Nanobody substitutions against a Paenibacillus DUF7667 protein

The target was a DUF7667 family protein from Paenibacillus, or possibly one domain of it. Its site was an almost entirely helical surface mixing charged, polar and hydrophobic side chains.

Target sequence: MFGIHSVHRRLAELTEKAERLGGYNKLSTNEQKEINHCLIVNAKITREVDELLQLSFIAYQANDTEWQMEICGRLDALRPKFT

Starting nanobody sequence: EVQLVESGGGLVQPGGSLRLSCAASGFTFSYYGMYWVRQAPGKGLEWVATIMYDGITKYYVDSVKGRFTISRDNAKKSLYLQMNSLRAEDTAVYYCARGGLSYRGEPTLETLLPYRGQGTLVTVSS

Modelled complex:
Amino acid sequence: MFGIHSVHRRLAELTEKAERLGGYNKLSTNEQKEINHCLIVNAKITREVDELLQLSFIAYQANDTEWQMEICGRLDALRPKFT
Amino acid sequence: EVQLVESGGGLVQPGGSLRLSCAASGFTFSYYGMYWVRQAPGKGLEWVATIMYDGITKYYVDSVKGRFTISRDNAKKSLYLQMNSLRAEDTAVYYCARGGLSYRGEPTLETLLPYRGQGTLVTVSS
Repeated sequence: MFGIHSVHRRLAELTEKAERLGGYNKLSTNEQKEINHCLIVNAKITREVDELLQLSFIAYQANDTEWQMEICGRLDALRPKFT
Repeated sequence: EVQLVESGGGLVQPGGSLRLSCAASGFTFSYYGMYWVRQAPGKGLEWVATIMYDGITKYYVDSVKGRFTISRDNAKKSLYLQMNSLRAEDTAVYYCARGGLSYRGEPTLETLLPYRGQGTLVTVSS
């Protein structure tokens, strides 16, 4: 089952609403602040995933199975979960 | 305009210590994990240590565990490597590095860490 991160779900909802209204600037002030927060969180998650994938390659080249498993666990912790 | 400038290298006897520094500019330092990599004469790049953006999560290559400590100061945009109990095999040019946001082509240490400074030479010799 594919999970979608909550910030992506909220961005999709707000983008659809903005499309109907004719632009993001037509959303309420609170909705615009919510978009900014979602964008900040998305950037943070993206950077962390990129870094873990870089470390995964390093651990693979070093043939360090314990480290590889640790990185997989950290990546899994960042995956969206159904709740 | 990502810039990384390493310093603190030098000549030291086996068993000695050095502290390397890296000054970062041209990016939001606190957003990124940082790396130390090194290149011994006639060899390719070797990963040495990583500190994630949080300043807490740290990783080391087995050959330096217990001897090297990576740290960062986000306010000063600075990365550090404390090297203790130095050995001849630690002789290398040490580079401060930051990962790219994405890569293309074959994954190598060079392609995954495209941002590196000029390096600082550490020589461990009797």

Every structure here was predicted, and every judgment about binding came from those models, with nothing measured. Residues are numbered sequentially along each chain, without an antibody scheme. Each variant was built on the current lead, the best design up to that point, and replaced it only by ranking higher.

The first variant changed Y to F at position 35, in the binder's CDR1. The starting design could not be placed reliably on the target, so Y35 had no assignable contacts. The variant ranked about the same and was set aside. Removing the hydroxyl left the placement uncertain.

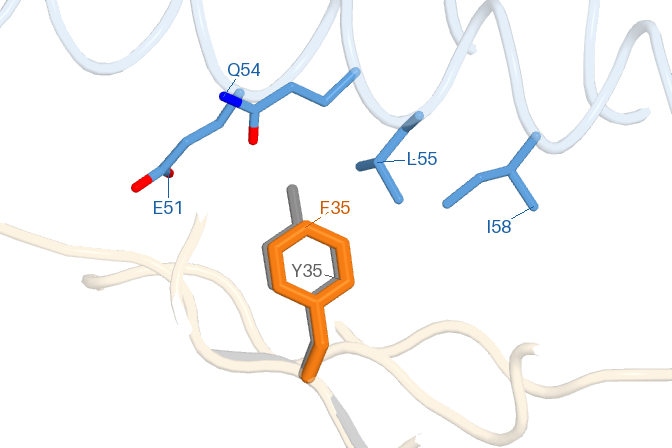
Y to F at binder position 35 near target E51, Q54, L55 and I58, with the old side chain gray, the new one orange and target residues blue. These views use one predicted model apiece and draw its polar contacts as dashes; the text counts only contacts that most of the models share.

Three substitutions then came together: M to L at position 52 and I to G at position 56 in CDR2, and L to I at position 101 in CDR3. Again the old residues had no defined partners. The combination was predicted to be neutral and was dropped, with still no dependable binding mode to interpret.

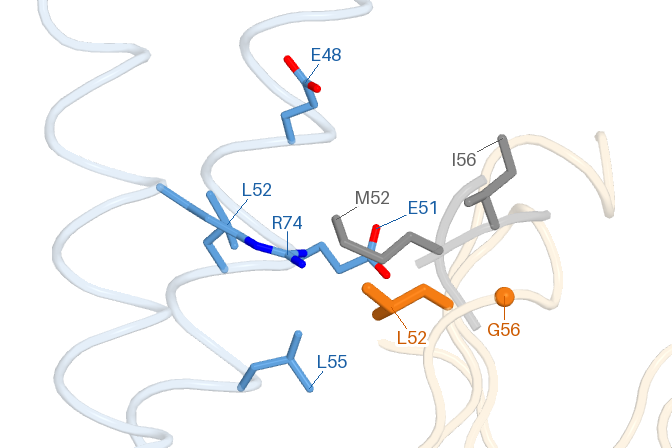
M to L at position 52 and I to G at position 56, near target E48, E51, L52, L55 and R74.

Next came Y to H at position 59 in CDR2, where the tyrosine's contacts were likewise unknown. This variant ranked higher and became the current lead. The nanobody now had a defined placement, with H59 lying against target W67 and hydrogen bonding to it. A compact ring with polar nitrogens probably suited this spot because it could do both at once.

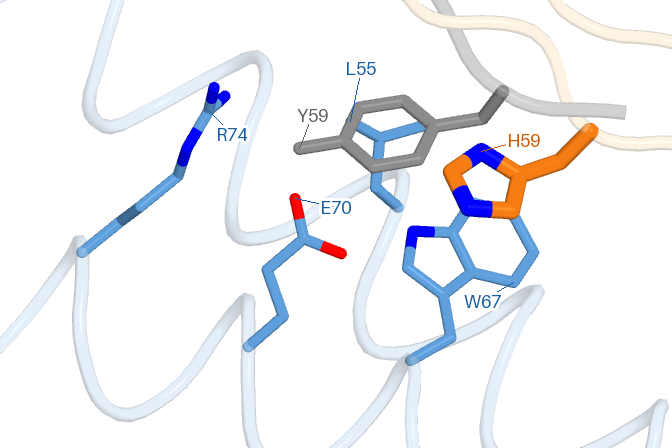
Y to H at position 59, near target L55, W67, E70 and R74.

In CDR3, P to L at position 107 replaced a proline that rested on target F57. The ranking hardly moved, and proline stayed. Leucine met the same ring, suggesting that either nonpolar side chain served.

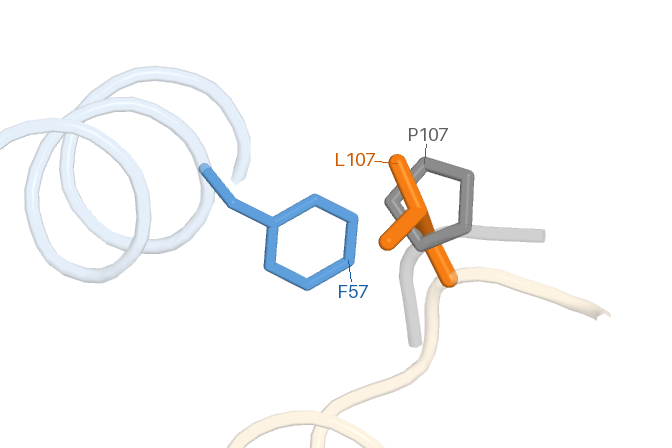
P to L at position 107, beside target F57.

G to A at position 33 altered a CDR1 glycine whose backbone hydrogen bonded to target E51. The result was a better predicted binder, and A33 joined H59 in the current lead. Alanine only grazed E51, but binder T50 moved from target L55 to W67, and binder H59 gained a hydrogen bond to target E70. The added methyl may have helped indirectly, by adjusting how CDR2 sat.

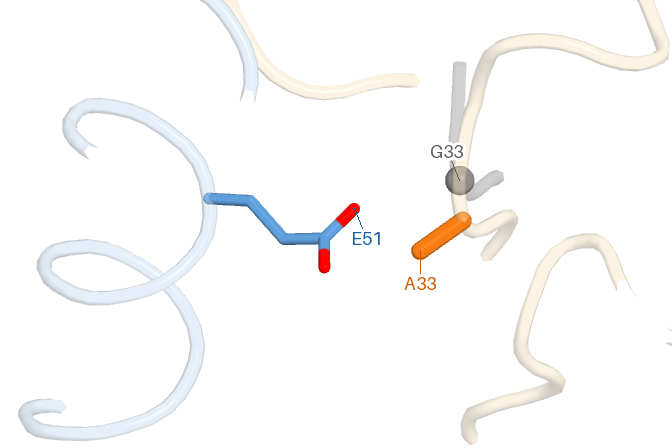
G to A at position 33, beside target E51.

Y to W at position 31 enlarged a CDR1 ring that lay against target R47. It ranked lower. Tryptophan reached target K44 as well as R47, but binder Y35 lost its hydrogen bond to target Q54, and binder M52 left target E51. Accommodating the larger ring apparently cost more elsewhere than it gained locally.

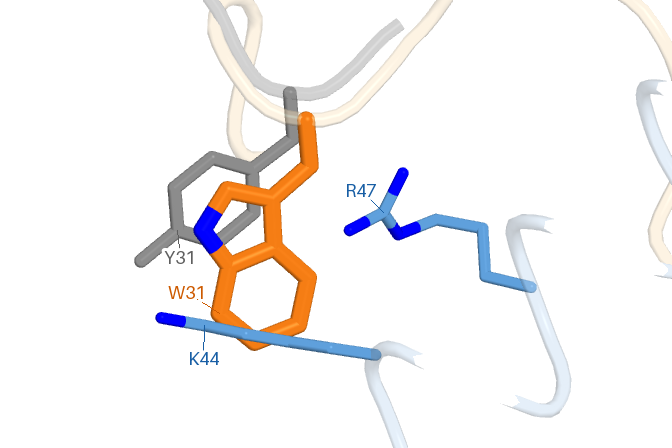
Y to W at position 31, with target K44 and R47.

The backbone of binder S102, in CDR3, hydrogen bonded to target D50. S to D at position 102 was predicted to be deleterious. Aspartate kept no consistent contact with the target, and the binder's Y35 bond to target Q54 and M52 contact with target E51 disappeared again. Repulsion between the new carboxylate and D50 was a likely cause.

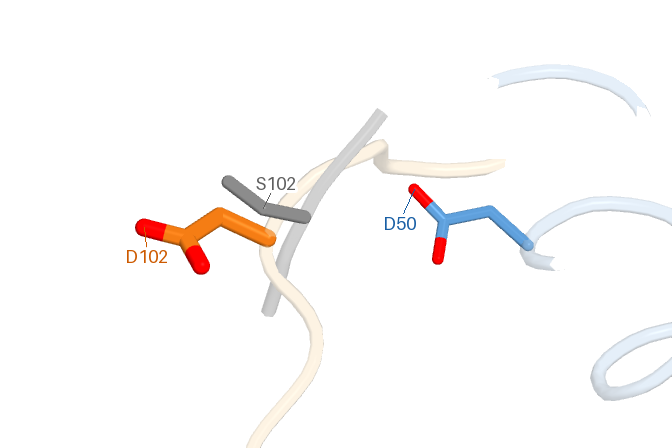
S to D at position 102, beside target D50.

G to H at position 100 put a ring on a CDR3 residue whose backbone hydrogen bonded to target Q54. The variant ranked far lower. That bond survived, although binder M52 came away from target E51. These changes hardly explained so large a fall; the loop may have needed glycine's small size or unusual backbone freedom.

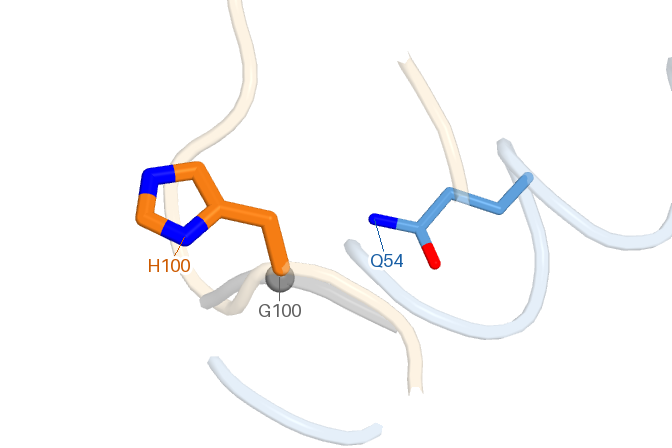
G to H at position 100, beside target Q54.

Binder L112, also in CDR3, nestled against target L53, Q54 and F57. With L to Q at position 112, the nanobody was predicted to bind worse. Glutamine retained only F57, and binder Y35 and M52 lost their respective links to target Q54 and E51, though binder S102 gained a hydrogen bond to target D50. A polar amide was presumably a poor match for this largely hydrophobic patch.

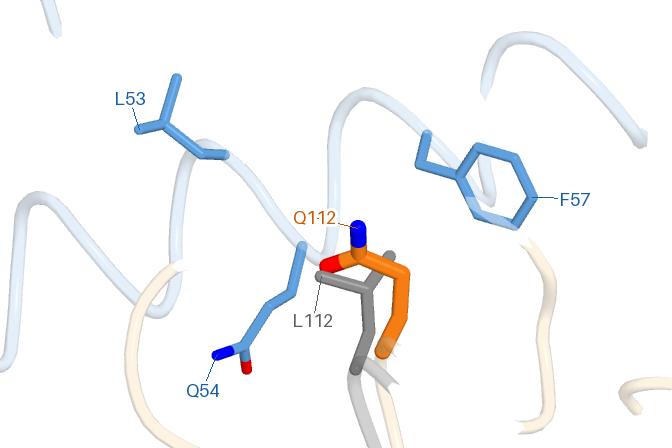
L to Q at position 112, with target L53, Q54 and F57.

G to S at position 100 revisited the glycine bonded to target Q54. This was a much poorer predicted binder. The backbone bond persisted, but binder Y35 no longer bonded to Q54, and binder M52 parted from target E51. Since even a small side chain was costly, glycine's backbone geometry seemed important.

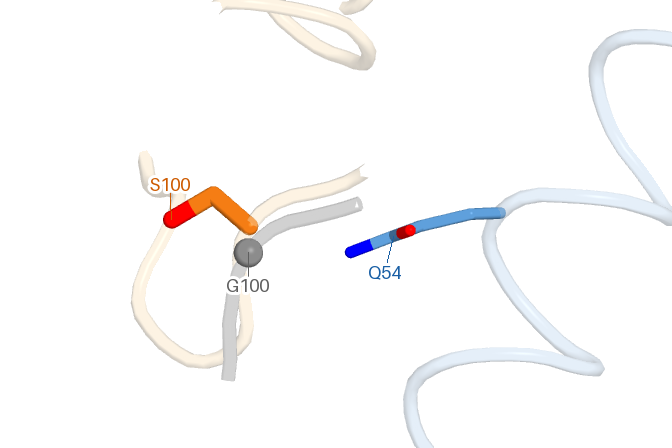
G to S at position 100, beside target Q54.

L to N at position 112 replaced the leucine lying on target L53, Q54 and F57 with a short amide. It ranked far worse. Asparagine merely brushed Q54 and F57, the same Y35 and M52 contacts were lost, and binder framework residue W47 left target A62. Being polar like glutamine but shorter, asparagine probably covered even less of the patch.

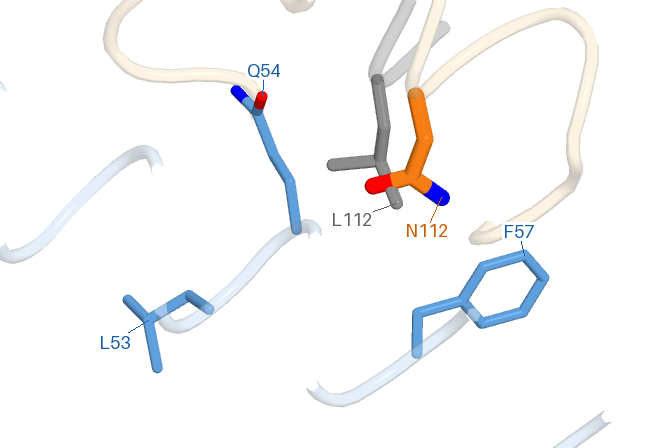
L to N at position 112, with target L53, Q54 and F57.

Y to N at position 31 removed the ring resting on target R47. The substitution was predicted to be deleterious. Asparagine still touched R47 and added a backbone hydrogen bond to it, yet the binder's Y35 and M52 suffered the same losses as with tryptophan. Tyrosine seemed to seat CDR1 better than either the larger or the smaller replacement.

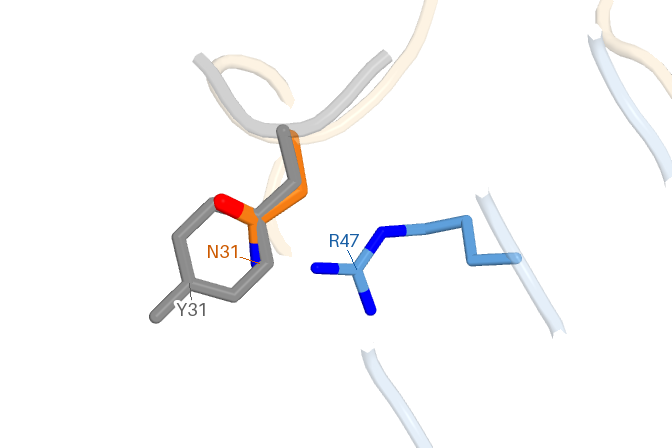
Y to N at position 31, beside target R47.

In CDR3, Y to M at position 103 exchanged a ring that leaned on target L53 for a flexible chain. The variant ranked lower. Methionine found no stable partner, and binder Y35, W47 and M52 lost their links to target Q54, A62 and E51, respectively. A flexible side chain here may have left the loop less well positioned.

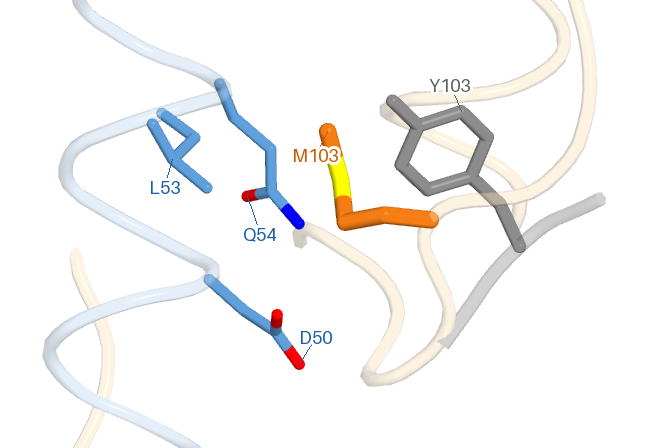
Y to M at position 103, near target D50, L53 and Q54.

Y to K at position 53 replaced a CDR2 tyrosine that only skimmed target E51 and R74. This variant was predicted to bind better and became the current lead. Lysine made no persistent target contact, so the contacts did not explain the gain. Longer-range attraction to the site's acidic residues was one possibility.

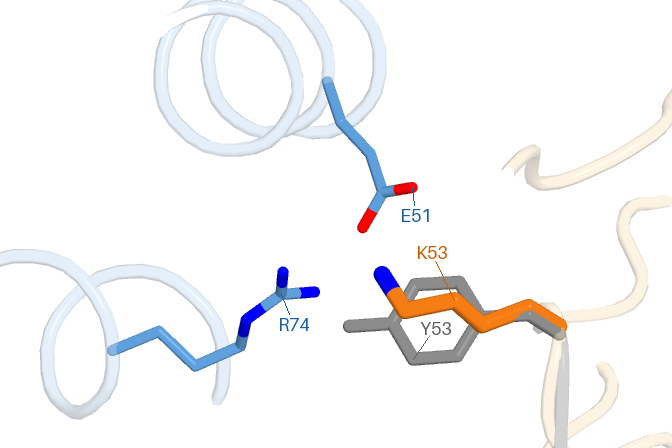
Y to K at position 53, near target E51 and R74.

A CDR3 variant combined L to V at position 101, Y to P at position 103 and P to L at position 107. In the current lead, L101 lay against target R47, Y103 now only grazed target L53, and P107 rested on target F57. The variant ranked higher, and all three substitutions were carried forward. V101 lightly touched target D50, P103 brushed L53, and L107 spanned L53 and F57, while binder S102 gained a hydrogen bond to D50. Proline may have stiffened the loop as leucine broadened the hydrophobic contact. No single substitution could be credited, however, and L107 alone had been neutral in an earlier lead.

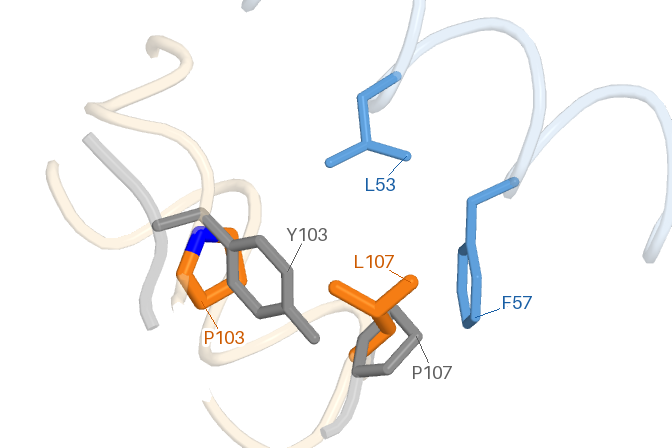
P to L at position 107 and Y to P at position 103, with target L53 and F57.

G to N at position 99 changed a CDR3 glycine in marginal contact with target Q54. It was predicted to bind far worse. Asparagine pressed against Q54 and hydrogen bonded to it, but binder L107 and L112 both lost target L53, and binder K53 came near the similarly charged target R74. The new side chain probably pushed the loop away from part of the hydrophobic patch.

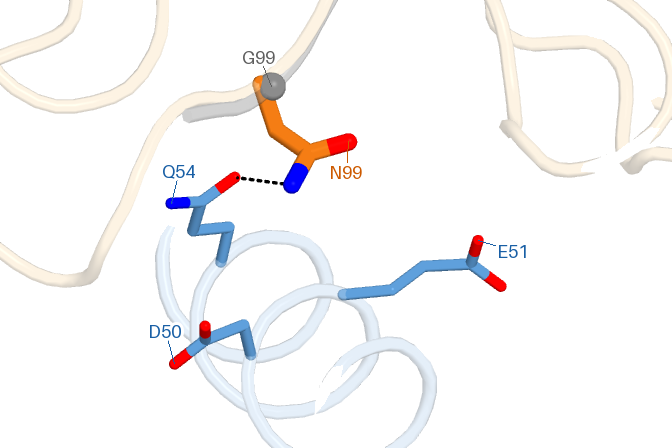
G to N at position 99, near target D50, E51 and Q54.

G to N at position 100 placed the same amide on the neighboring glycine, whose backbone bonded to target Q54. This variant ranked worse. Asparagine lost that bond and only skimmed target D50 and Q54. Binder S102 lost its hydrogen bonding to D50, and binder L107 left target F57. As with histidine and serine, adding a side chain appeared to disturb the loop's fit.

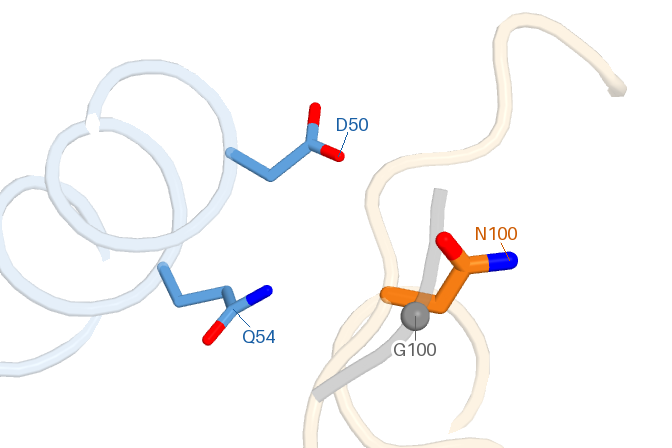
G to N at position 100, with target D50 and Q54.

The best design overall therefore carried A33, K53, H59, V101, P103 and L107. It ranked far higher than the start, and its predicted interface was of moderate confidence.

Final nanobody sequence: EVQLVESGGGLVQPGGSLRLSCAASGFTFSYYAMYWVRQAPGKGLEWVATIMKDGITKHYVDSVKGRFTISRDNAKKSLYLQMNSLRAEDTAVYYCARGGVSPRGELTLETLLPYRGQGTLVTVSS

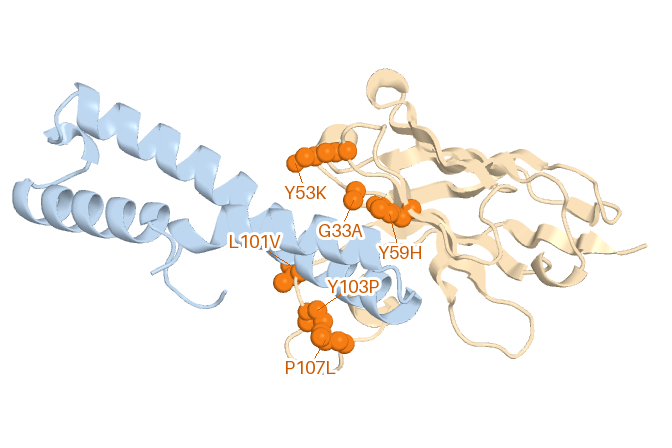
The final complex, with the target pale blue, the binder pale orange and side chains that differ from the start as orange spheres.

Taken together, the predictions favored hydrophobic side chains over the target's nonpolar surface: binder L112 and L107 on target L53 and F57, and binder L109 and W47, neither of them varied, on target I58. They also favored well-placed hydrogen bonds, from binder H59 to target W67 and E70, from binder Y35 and the G100 backbone to target Q54, and from binder S102 to target D50. Tyrosine was preferred at binder position 31 against target R47, with the binder's small A33 and nonpolar M52 beside target E51. Lysine was preferred to tyrosine at binder position 53, despite lacking a steady partner.

The predictions disfavored side chains at binder positions 99 and 100, polar amides at 112, an acid at 102 and methionine at 103. An added hydrogen bond was no guarantee of a higher rank: the models favored keeping the CDR3 leucines on their patch, binder Y35 bonded to target Q54, and binder M52 against target E51.